# A nanobody against a Rhodospirillales ribbon-helix-helix protein

The starting design is a 121-residue nanobody that sits across a largely helical face of its target, a ribbon-helix-helix domain-containing protein from Rhodospirillales, possibly represented here by a single domain. Every structure is computed, and every verdict on binding comes from assessing those models rather than from experiment.

Target sequence: MTSLVSRNIYVNGRRTSMRLELEVWAALEEIGAREGMTTSTLCTFINKHPRRGSFTSVIRTFALLYYRELVTILEQNQRRDHAVAENLINRALTAIK

Starting nanobody: QVQLQESGGGLVQAGGSLRLSCAASRSNLRFVLFNWYRQPPGMQRELVATIFRGGFTMYADSVKGRFTISRDRARNTVYLQMNSLKPEDTGVYYCNADRMDPETDSIYEYWGQGTQVTVSS

Backbone model:
């Protein structure tokens, strides 16, 4: 699994083409839905922060950090299920293909 | 009409702390994010911290670990807790908020008047 998907989005009112993994596009759409915004608007707000490296690198890092923080919040609010933790590596490896 | 009003600025010695507040005048509007910017003397305004509607936060590298942005939804207020303050943190701090119309994807941006923070050595 390594296919990059090109999509056109608007960032700061400018049409931009980005190539990202399908799973990263899906993550951005899910994050946007949670935050009440479109993927283009989300990327516009991410672009407001100073960055090192390419914009697509920042986007991938943002998505990872977002889900890490989300997990932290959820774990603070409830006890973690032991069986779920034991299967996470295997499930992640399966999703990569 | 949306108004953002900052408070909590002032003079503080290096190593000290301040807590800035930003109250939004319309509680029935749903903002998608709030930001804190600062403008050091003679320099351009810079983004310091962001809090998204869902609680996710982002910080400029220069303030990570020292500043914390937070939101009290009940009071419709956003805070910036500033610890371990340095003289280079001196500047005017502005609250900024973005609202999005979900049907048109239009972004409406709002700014406060600013509050002065001065950190003496």
């Amino acid at each position: 699994m390594t296919s990059l998907v090109s999509r056109n989005i608007y960032v700061n009112g400018r049409r931009t083409s980005m190539r990202l993994e399908l799973e990263v596009w899906a993550a951005l759409e899910e994050i946007g839905a949670r935050e009440g915004m479109t993927t283009s608007t989300l990327c516009t707000f991410i672009n407001k922060h100073p960055r090192r490296g390419s914009f697509t690198s920042v986007i991938r890092t943002f998505a990872l950090l977002y889900y890490r923080e989300l997990v932290t919040i959820l774990e603070q609010n409830q006890r973690r299920d032991h069986a779920v933790a034991e299967n996470l590596i295997n499930r992640a490896l399966t999703a990569i293909k | 009409q949306v108004q953002l009003q900052e408070s909590g600025g002032g003079l503080v010695q290096a190593g000290g702390s301040l807590r800035l507040s930003c109250a939004a005048s319309r509680s029935n509007l749903r903002f998608v994010l709030f930001n804190w910017y600062r403008q050091p003397p003679g320099m351009q305004r810079e983004l310091v911290a962001t809090i998204f509607r869902g609680g996710f936060t982002m910080y400029a590298d220069s303030v990570k670990g020292r500043f914390t942005i937070s939101r009290d939804r009940a009071r419709n207020t956003v805070y910036l807790q500033m610890n371990s303050l340095k003289p280079e943190d001196t500047g005017v701090y502005y609250c900024n908020a973005d609202r999005m119309d979900p049907e048109t994807d239009s972004i409406y941006e709002y700014w406060g008047q600013g509050t002065q923070v001065t950190v003496s050595s």

Numbering runs sequentially along each chain and follows no antibody scheme.

In CDR2, the binder's Phe52 nestles among the target's Glu35, Met37, Leu42, Phe45 and Phe62, while its Phe56 lies against Phe62, Leu65, Tyr66 and Glu69. The backbones of binder Arg53 and Gly54 hydrogen-bond to target Glu35, and binder Thr50 hydrogen-bonds to target His49. From CDR1, Val32 and Leu33 meet the target's Met37 and Phe45, respectively. CDR3 covers target Thr41 and Phe45, and its Asp98 and Glu109 form salt bridges with target Lys48.

Each round applies one or more swaps to the running best and compares the variant with it.

## 1. p.Asp105Asn

Replacing the CDR3 aspartate with asparagine leaves the prediction essentially level. Both side chains only graze the target's Thr38, so the charge seems to matter little here. The starting design remains the running best.

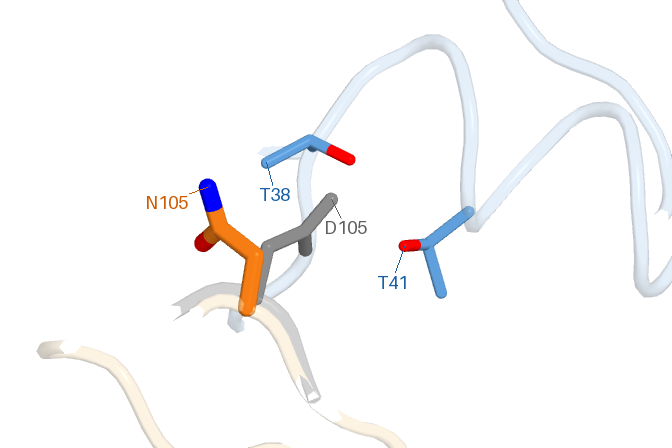
Binder p.Asp105Asn near target Thr38 and Thr41, with the old side chain gray, the new one orange and target residues blue. Here and below, any dashes link polar atoms that lie close in one sampled model; the text counts only contacts that most of the models share.

## 2. p.Arg30Lys and p.Gly54Arg

With these swaps in CDR1 and CDR2, the modelled interface improves. Neither residue at binder position 30 makes a lasting contact. Arg54 keeps the glycine's backbone hydrogen bond to target Glu35 and adds packing against Arg34 and Glu35, although it brings its positive charge close to that of Arg34.

The added packing is a plausible source of the gain, but the swaps are not tested separately. Both enter the running best.

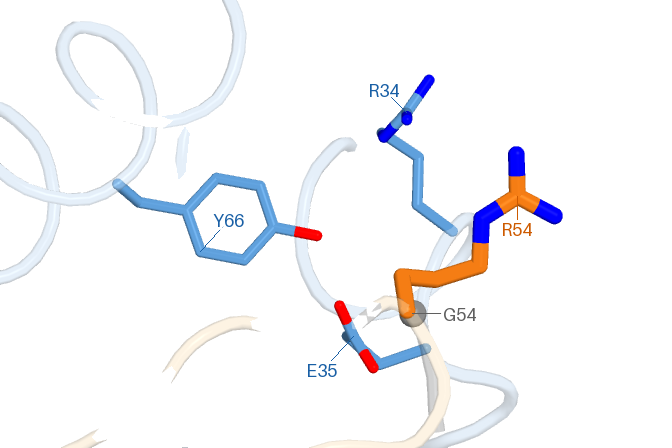
Binder p.Gly54Arg with target Arg34, Glu35 and Tyr66.

## 3. p.Arg54Tyr

Tyrosine at this CDR2 position comes out far behind in the prediction. It only brushes the target's Arg34, Glu35 and Ile73, and the backbone hydrogen bond to Glu35 disappears. New packing between binder Thr50 and target His49 does not compensate.

Glycine and arginine both allow that backbone bond, which suggests that a rigid ring unsettles the loop's fit. Arg54 stays.

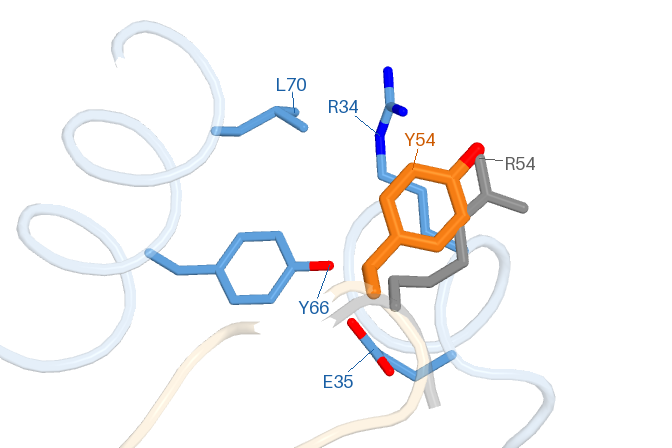
Binder p.Arg54Tyr with target Arg34, Glu35, Tyr66 and Leu70.

## 4. p.Thr50Tyr

The modelled interface deteriorates when this CDR2 threonine becomes tyrosine. Threonine hydrogen-bonds to the target's His49, whereas tyrosine makes only glancing contact with Phe45, Ile46, His49 and Phe62. Binder Met58 also loses its packing against target Phe62.

Tyrosine has a hydroxyl too, but carries it much farther from the backbone, probably too far for this site. Thr50 is retained.

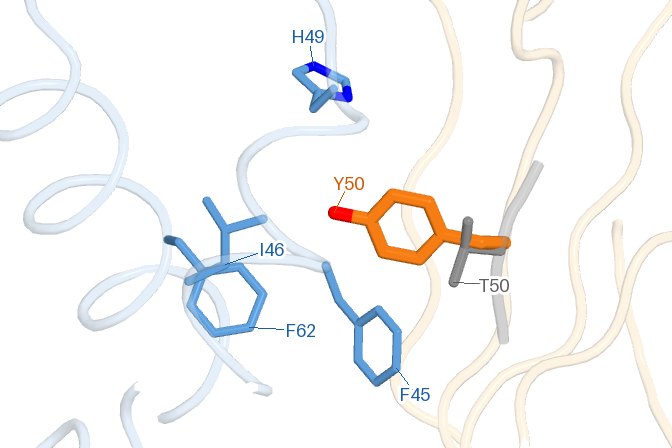
Binder p.Thr50Tyr among target Phe45, Ile46, His49 and Phe62.

## 5. p.Asp98Asn

This CDR3 variant comes out ahead in the prediction. Asn98 still rests against the target's Phe45 but gives up the salt bridge to Lys48, while binder Met58 gains contact with target Ile46.

Burying a carboxylate beside an aromatic ring means stripping away tightly held water, and a neutral amide may pay less of that cost. Binder Glu109 also remains available to pair with target Lys48. Asn98 joins the running best.

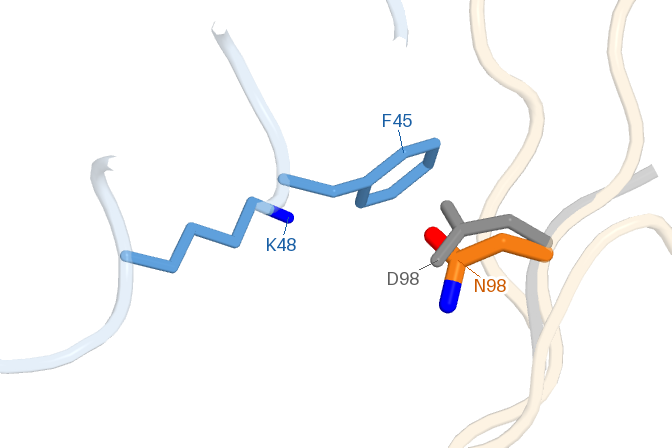
Binder p.Asp98Asn beside target Phe45 and Lys48.

## 6. p.Phe52Gln

Glutamine in this CDR2 position puts the design far behind in the prediction. The phenylalanine sits among the target's Glu35, Met37, Leu42 and Phe62; without it, the nanobody cannot be placed reliably, so no new contacts can be described.

A flexible, polar amide is presumably a poor substitute for a ring in this mostly hydrophobic site. Phe52 stays.

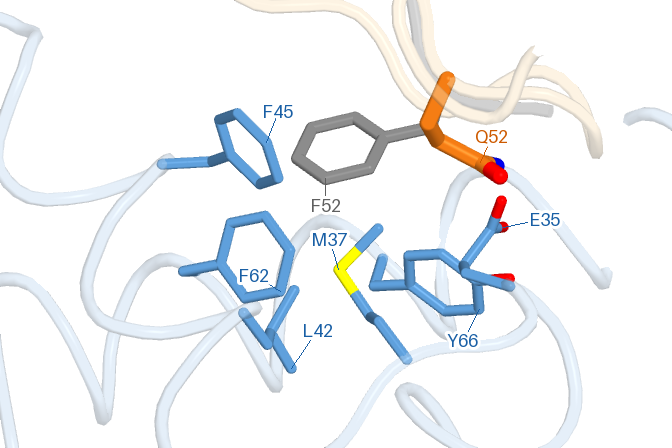
Binder p.Phe52Gln, laid onto the earlier design's pose, with target Glu35, Met37, Leu42, Phe45, Phe62 and Tyr66.

## 7. p.Arg53Thr and p.Phe56Ile

Under this pair of CDR2 swaps, the modelled interface deteriorates sharply. Thr53 preserves the backbone hydrogen bond to target Glu35, but loses the arginine's packing there and its bond to the Arg34 backbone. Ile56 keeps the target's Tyr66 and Glu69 and reaches Leu70, while letting go of Phe62 and Leu65. Binder Met58 loses target Ile46.

The reduced cover over Phe62 and Leu65 is a plausible cause, though this round cannot separate the two swaps. Neither is kept.

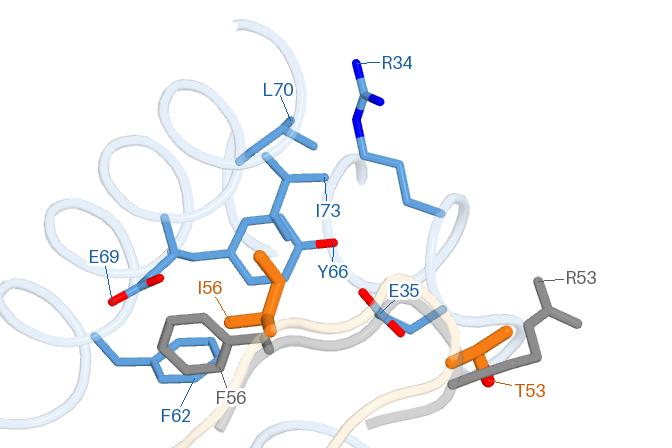
Binder p.Phe56Ile and p.Arg53Thr with target Arg34, Glu35, Phe62, Tyr66, Glu69, Leu70 and Ile73.

## 8. p.Tyr59Ala

Trimming this CDR2 tyrosine to alanine makes no appreciable difference to the prediction. Either residue merely skims the target's His49, so the ring appears to add little to the interface. The running best keeps Tyr59.

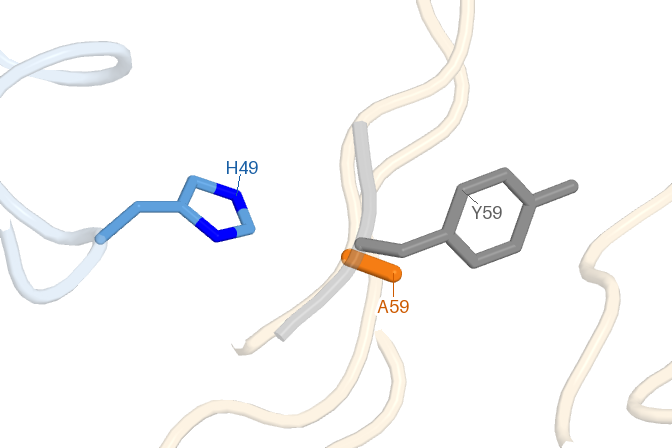
Binder p.Tyr59Ala near target His49.

## 9. p.Phe56Asp

The aspartate variant falls far behind in the prediction. Phe56 lies across the target's Phe62, Leu65, Tyr66 and Glu69, whereas the variant yields no dependable model of the complex.

In the earlier pose, aspartate would cover little of that hydrophobic surface and would put a negative charge near target Glu69. Either could account for the loss, and the swap is discarded.

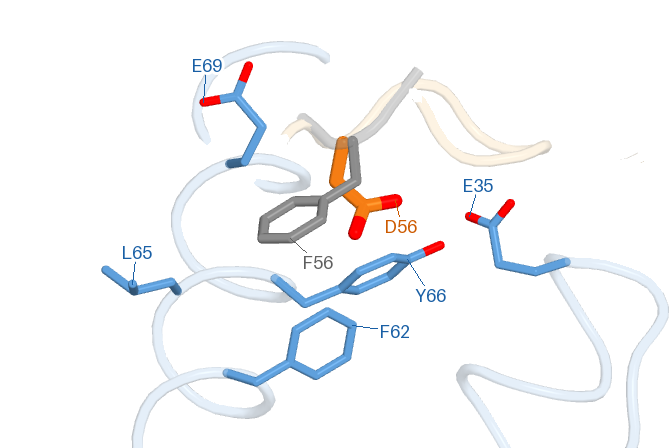
Binder p.Phe56Asp, laid onto the earlier design's pose, with target Glu35, Phe62, Leu65, Tyr66 and Glu69.

## 10. p.Arg53Trp

With tryptophan in this CDR2 position, the modelled interface holds steady. The backbone hydrogen bond to target Glu35 survives, while the packing against Glu35 and the bond to the Arg34 backbone go. Binder Met58 again loses target Ile46.

Those contacts therefore look dispensable. Since round 7 loses them too, suspicion there shifts toward Ile56, though threonine at 53 is untested alone. Arg53 remains.

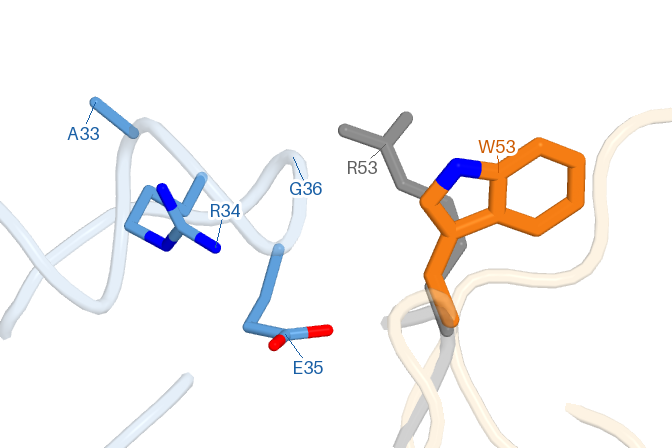
Binder p.Arg53Trp beside target Ala33, Arg34, Glu35 and Gly36.

## 11. p.Tyr59Thr

Threonine finishes about even with tyrosine in the prediction. Like tyrosine and alanine, it has only marginal contact with the target's His49, supporting the view that binder position 59 is peripheral. The running best is unchanged.

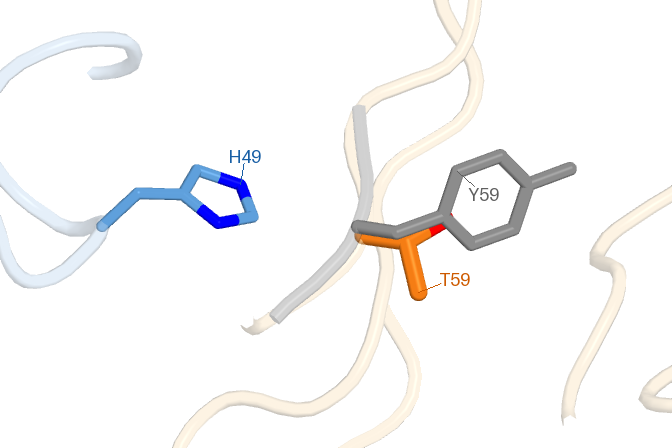
Binder p.Tyr59Thr near target His49.

## 12. p.Met100Val

The modelled interface improves with valine at this CDR3 position. In the running best, Met100 only grazes the target's Gly36 and Thr41, and valine adds just a light touch on Phe45. The larger change is at binder Asp105, which now lies against target Thr38 and hydrogen-bonds to Thr38 and Thr41. Binder Arg53 loses its packing against target Glu35.

A shorter side chain may let CDR3 settle more comfortably, although valine's own contacts do not explain the gain. Val100 is carried forward.

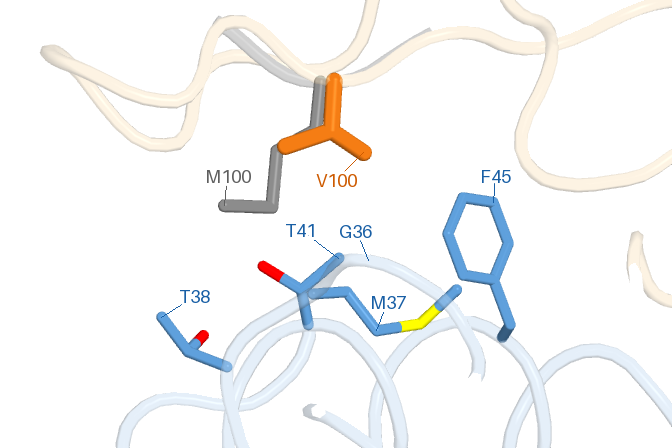
Binder p.Met100Val with target Gly36, Met37, Thr38, Thr41 and Phe45.

## 13. p.Phe56Tyr and p.Val100Ala

Together these swaps leave the prediction about where it was. Tyr56 covers the same target residues as phenylalanine: Phe62, Leu65, Tyr66 and Glu69. Ala100 touches lightly, as valine does, meeting target Met37 in place of Phe45. The binder's Arg53, Arg54 and Ile107 gain packing against target Glu35, Arg34 and Thr44, respectively.

The result fits an aromatic ring at 56 and a small residue at 100, though opposing effects could cancel. Neither swap is adopted.

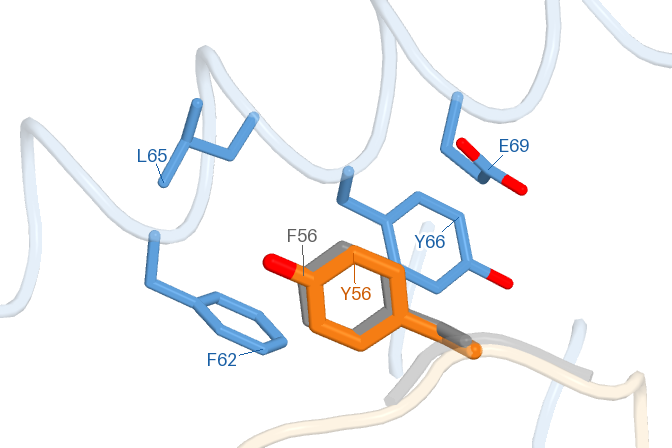
Binder p.Phe56Tyr with target Phe62, Leu65, Tyr66 and Glu69.

## 14. p.Asp105Asn

Repeated on the running best that carries Val100, this swap leaves the modelled interface on a par with it. Asn105 still rests against the target's Thr38 but lacks the aspartate's hydrogen bonds to Thr38 and Thr41.

Those bonds thus seem unlikely to explain the gain in round 12 by themselves. Asp105 stays.

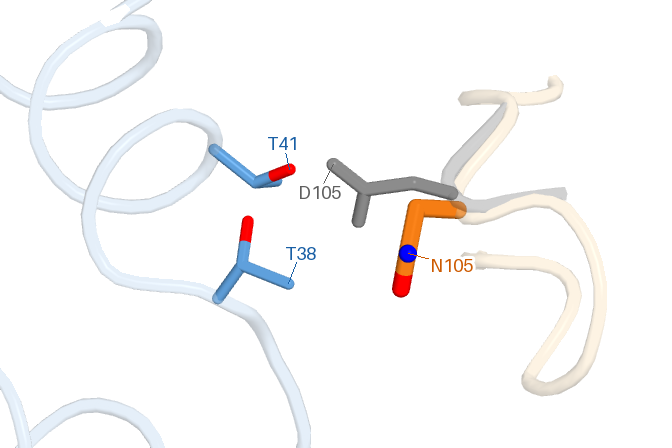
Binder p.Asp105Asn beside target Thr38 and Thr41.

## 15. p.Arg53Lys and p.Asp105Asn

This combination comes out neither ahead nor behind in the prediction. Lys53 keeps the backbone hydrogen bond to target Glu35 and leans against that residue, but drops the bond to the Arg34 backbone. Asn105 only brushes target Thr38 and Thr41.

As in rounds 10 and 14, the lost hydrogen bonds appear to matter little. Neither swap is carried forward.

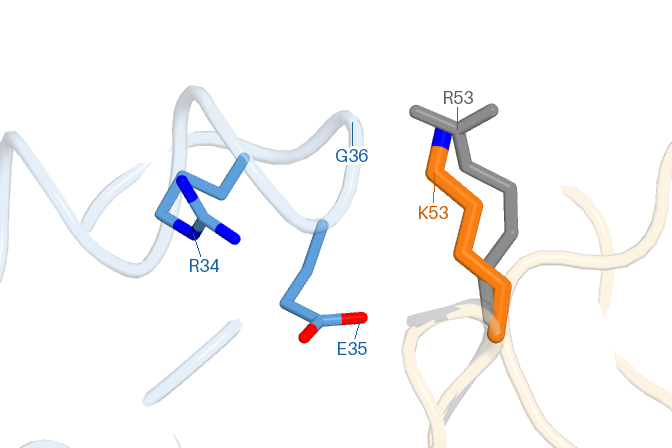
Binder p.Arg53Lys beside target Arg34, Glu35 and Gly36.

## 16. p.Phe56Leu

With leucine here, the modelled interface deteriorates. Leu56 holds the target's Phe62 and Tyr66 but no longer reaches Leu65 or Glu69, and new contact between binder Phe52 and target Phe45 does not make up the difference.

Hydrophobicity alone seems insufficient, since only the aromatic side chains tried span the whole patch. Phe56 is retained.

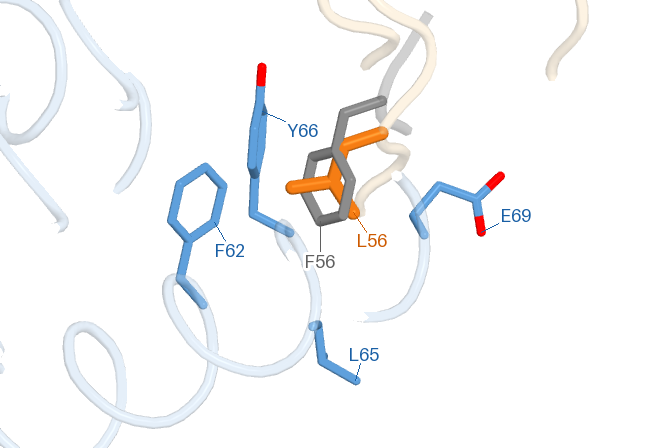
Binder p.Phe56Leu with target Phe62, Leu65, Tyr66 and Glu69.

## The final design and what the target favors

The best design overall emerges from round 12 and carries p.Arg30Lys, p.Gly54Arg, p.Asp98Asn and p.Met100Val. It comes out far ahead of the start in the prediction, with a confidently modelled interface that also includes a salt bridge from framework Asp61 to target Arg52.

Final nanobody: QVQLQESGGGLVQAGGSLRLSCAASRSNLKFVLFNWYRQPPGMQRELVATIFRRGFTMYADSVKGRFTISRDRARNTVYLQMNSLKPEDTGVYYCNANRVDPETDSIYEYWGQGTQVTVSS

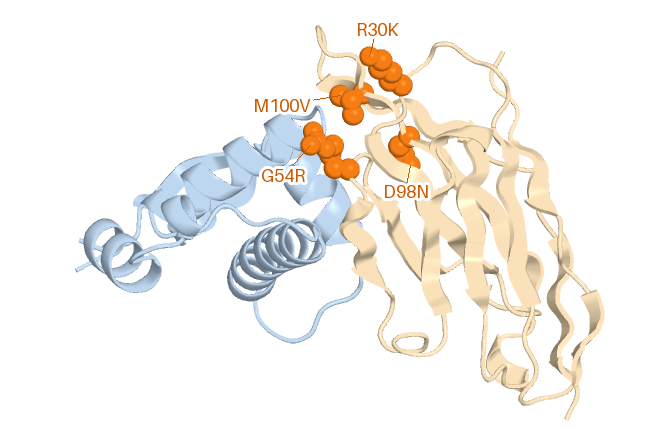
The whole final complex, with the target pale blue, the binder pale orange and side chains that differ from the start as orange spheres.

The predictions favor an interface anchored by CDR2 aromatics: phenylalanine at binder position 52, against target Met37, Leu42 and Phe62, and phenylalanine or probably tyrosine at 56, across Phe62, Leu65, Tyr66 and Glu69. Around these, they favor short, polar Thr50 for target His49, and residues at 53 and 54 that preserve the backbone bonds to target Glu35, with arginine at 54 in the best design. In CDR3, neutral asparagine is preferred to aspartate beside target Phe45, and a compact side chain suits position 100. Binder positions 59 and 105 tolerate the replacements tried, and 53 accepts tryptophan or lysine.

The changes to avoid, on these predictions, are a polar replacement for Phe52, an acidic or aliphatic one for Phe56, and tyrosine at 50 or 54.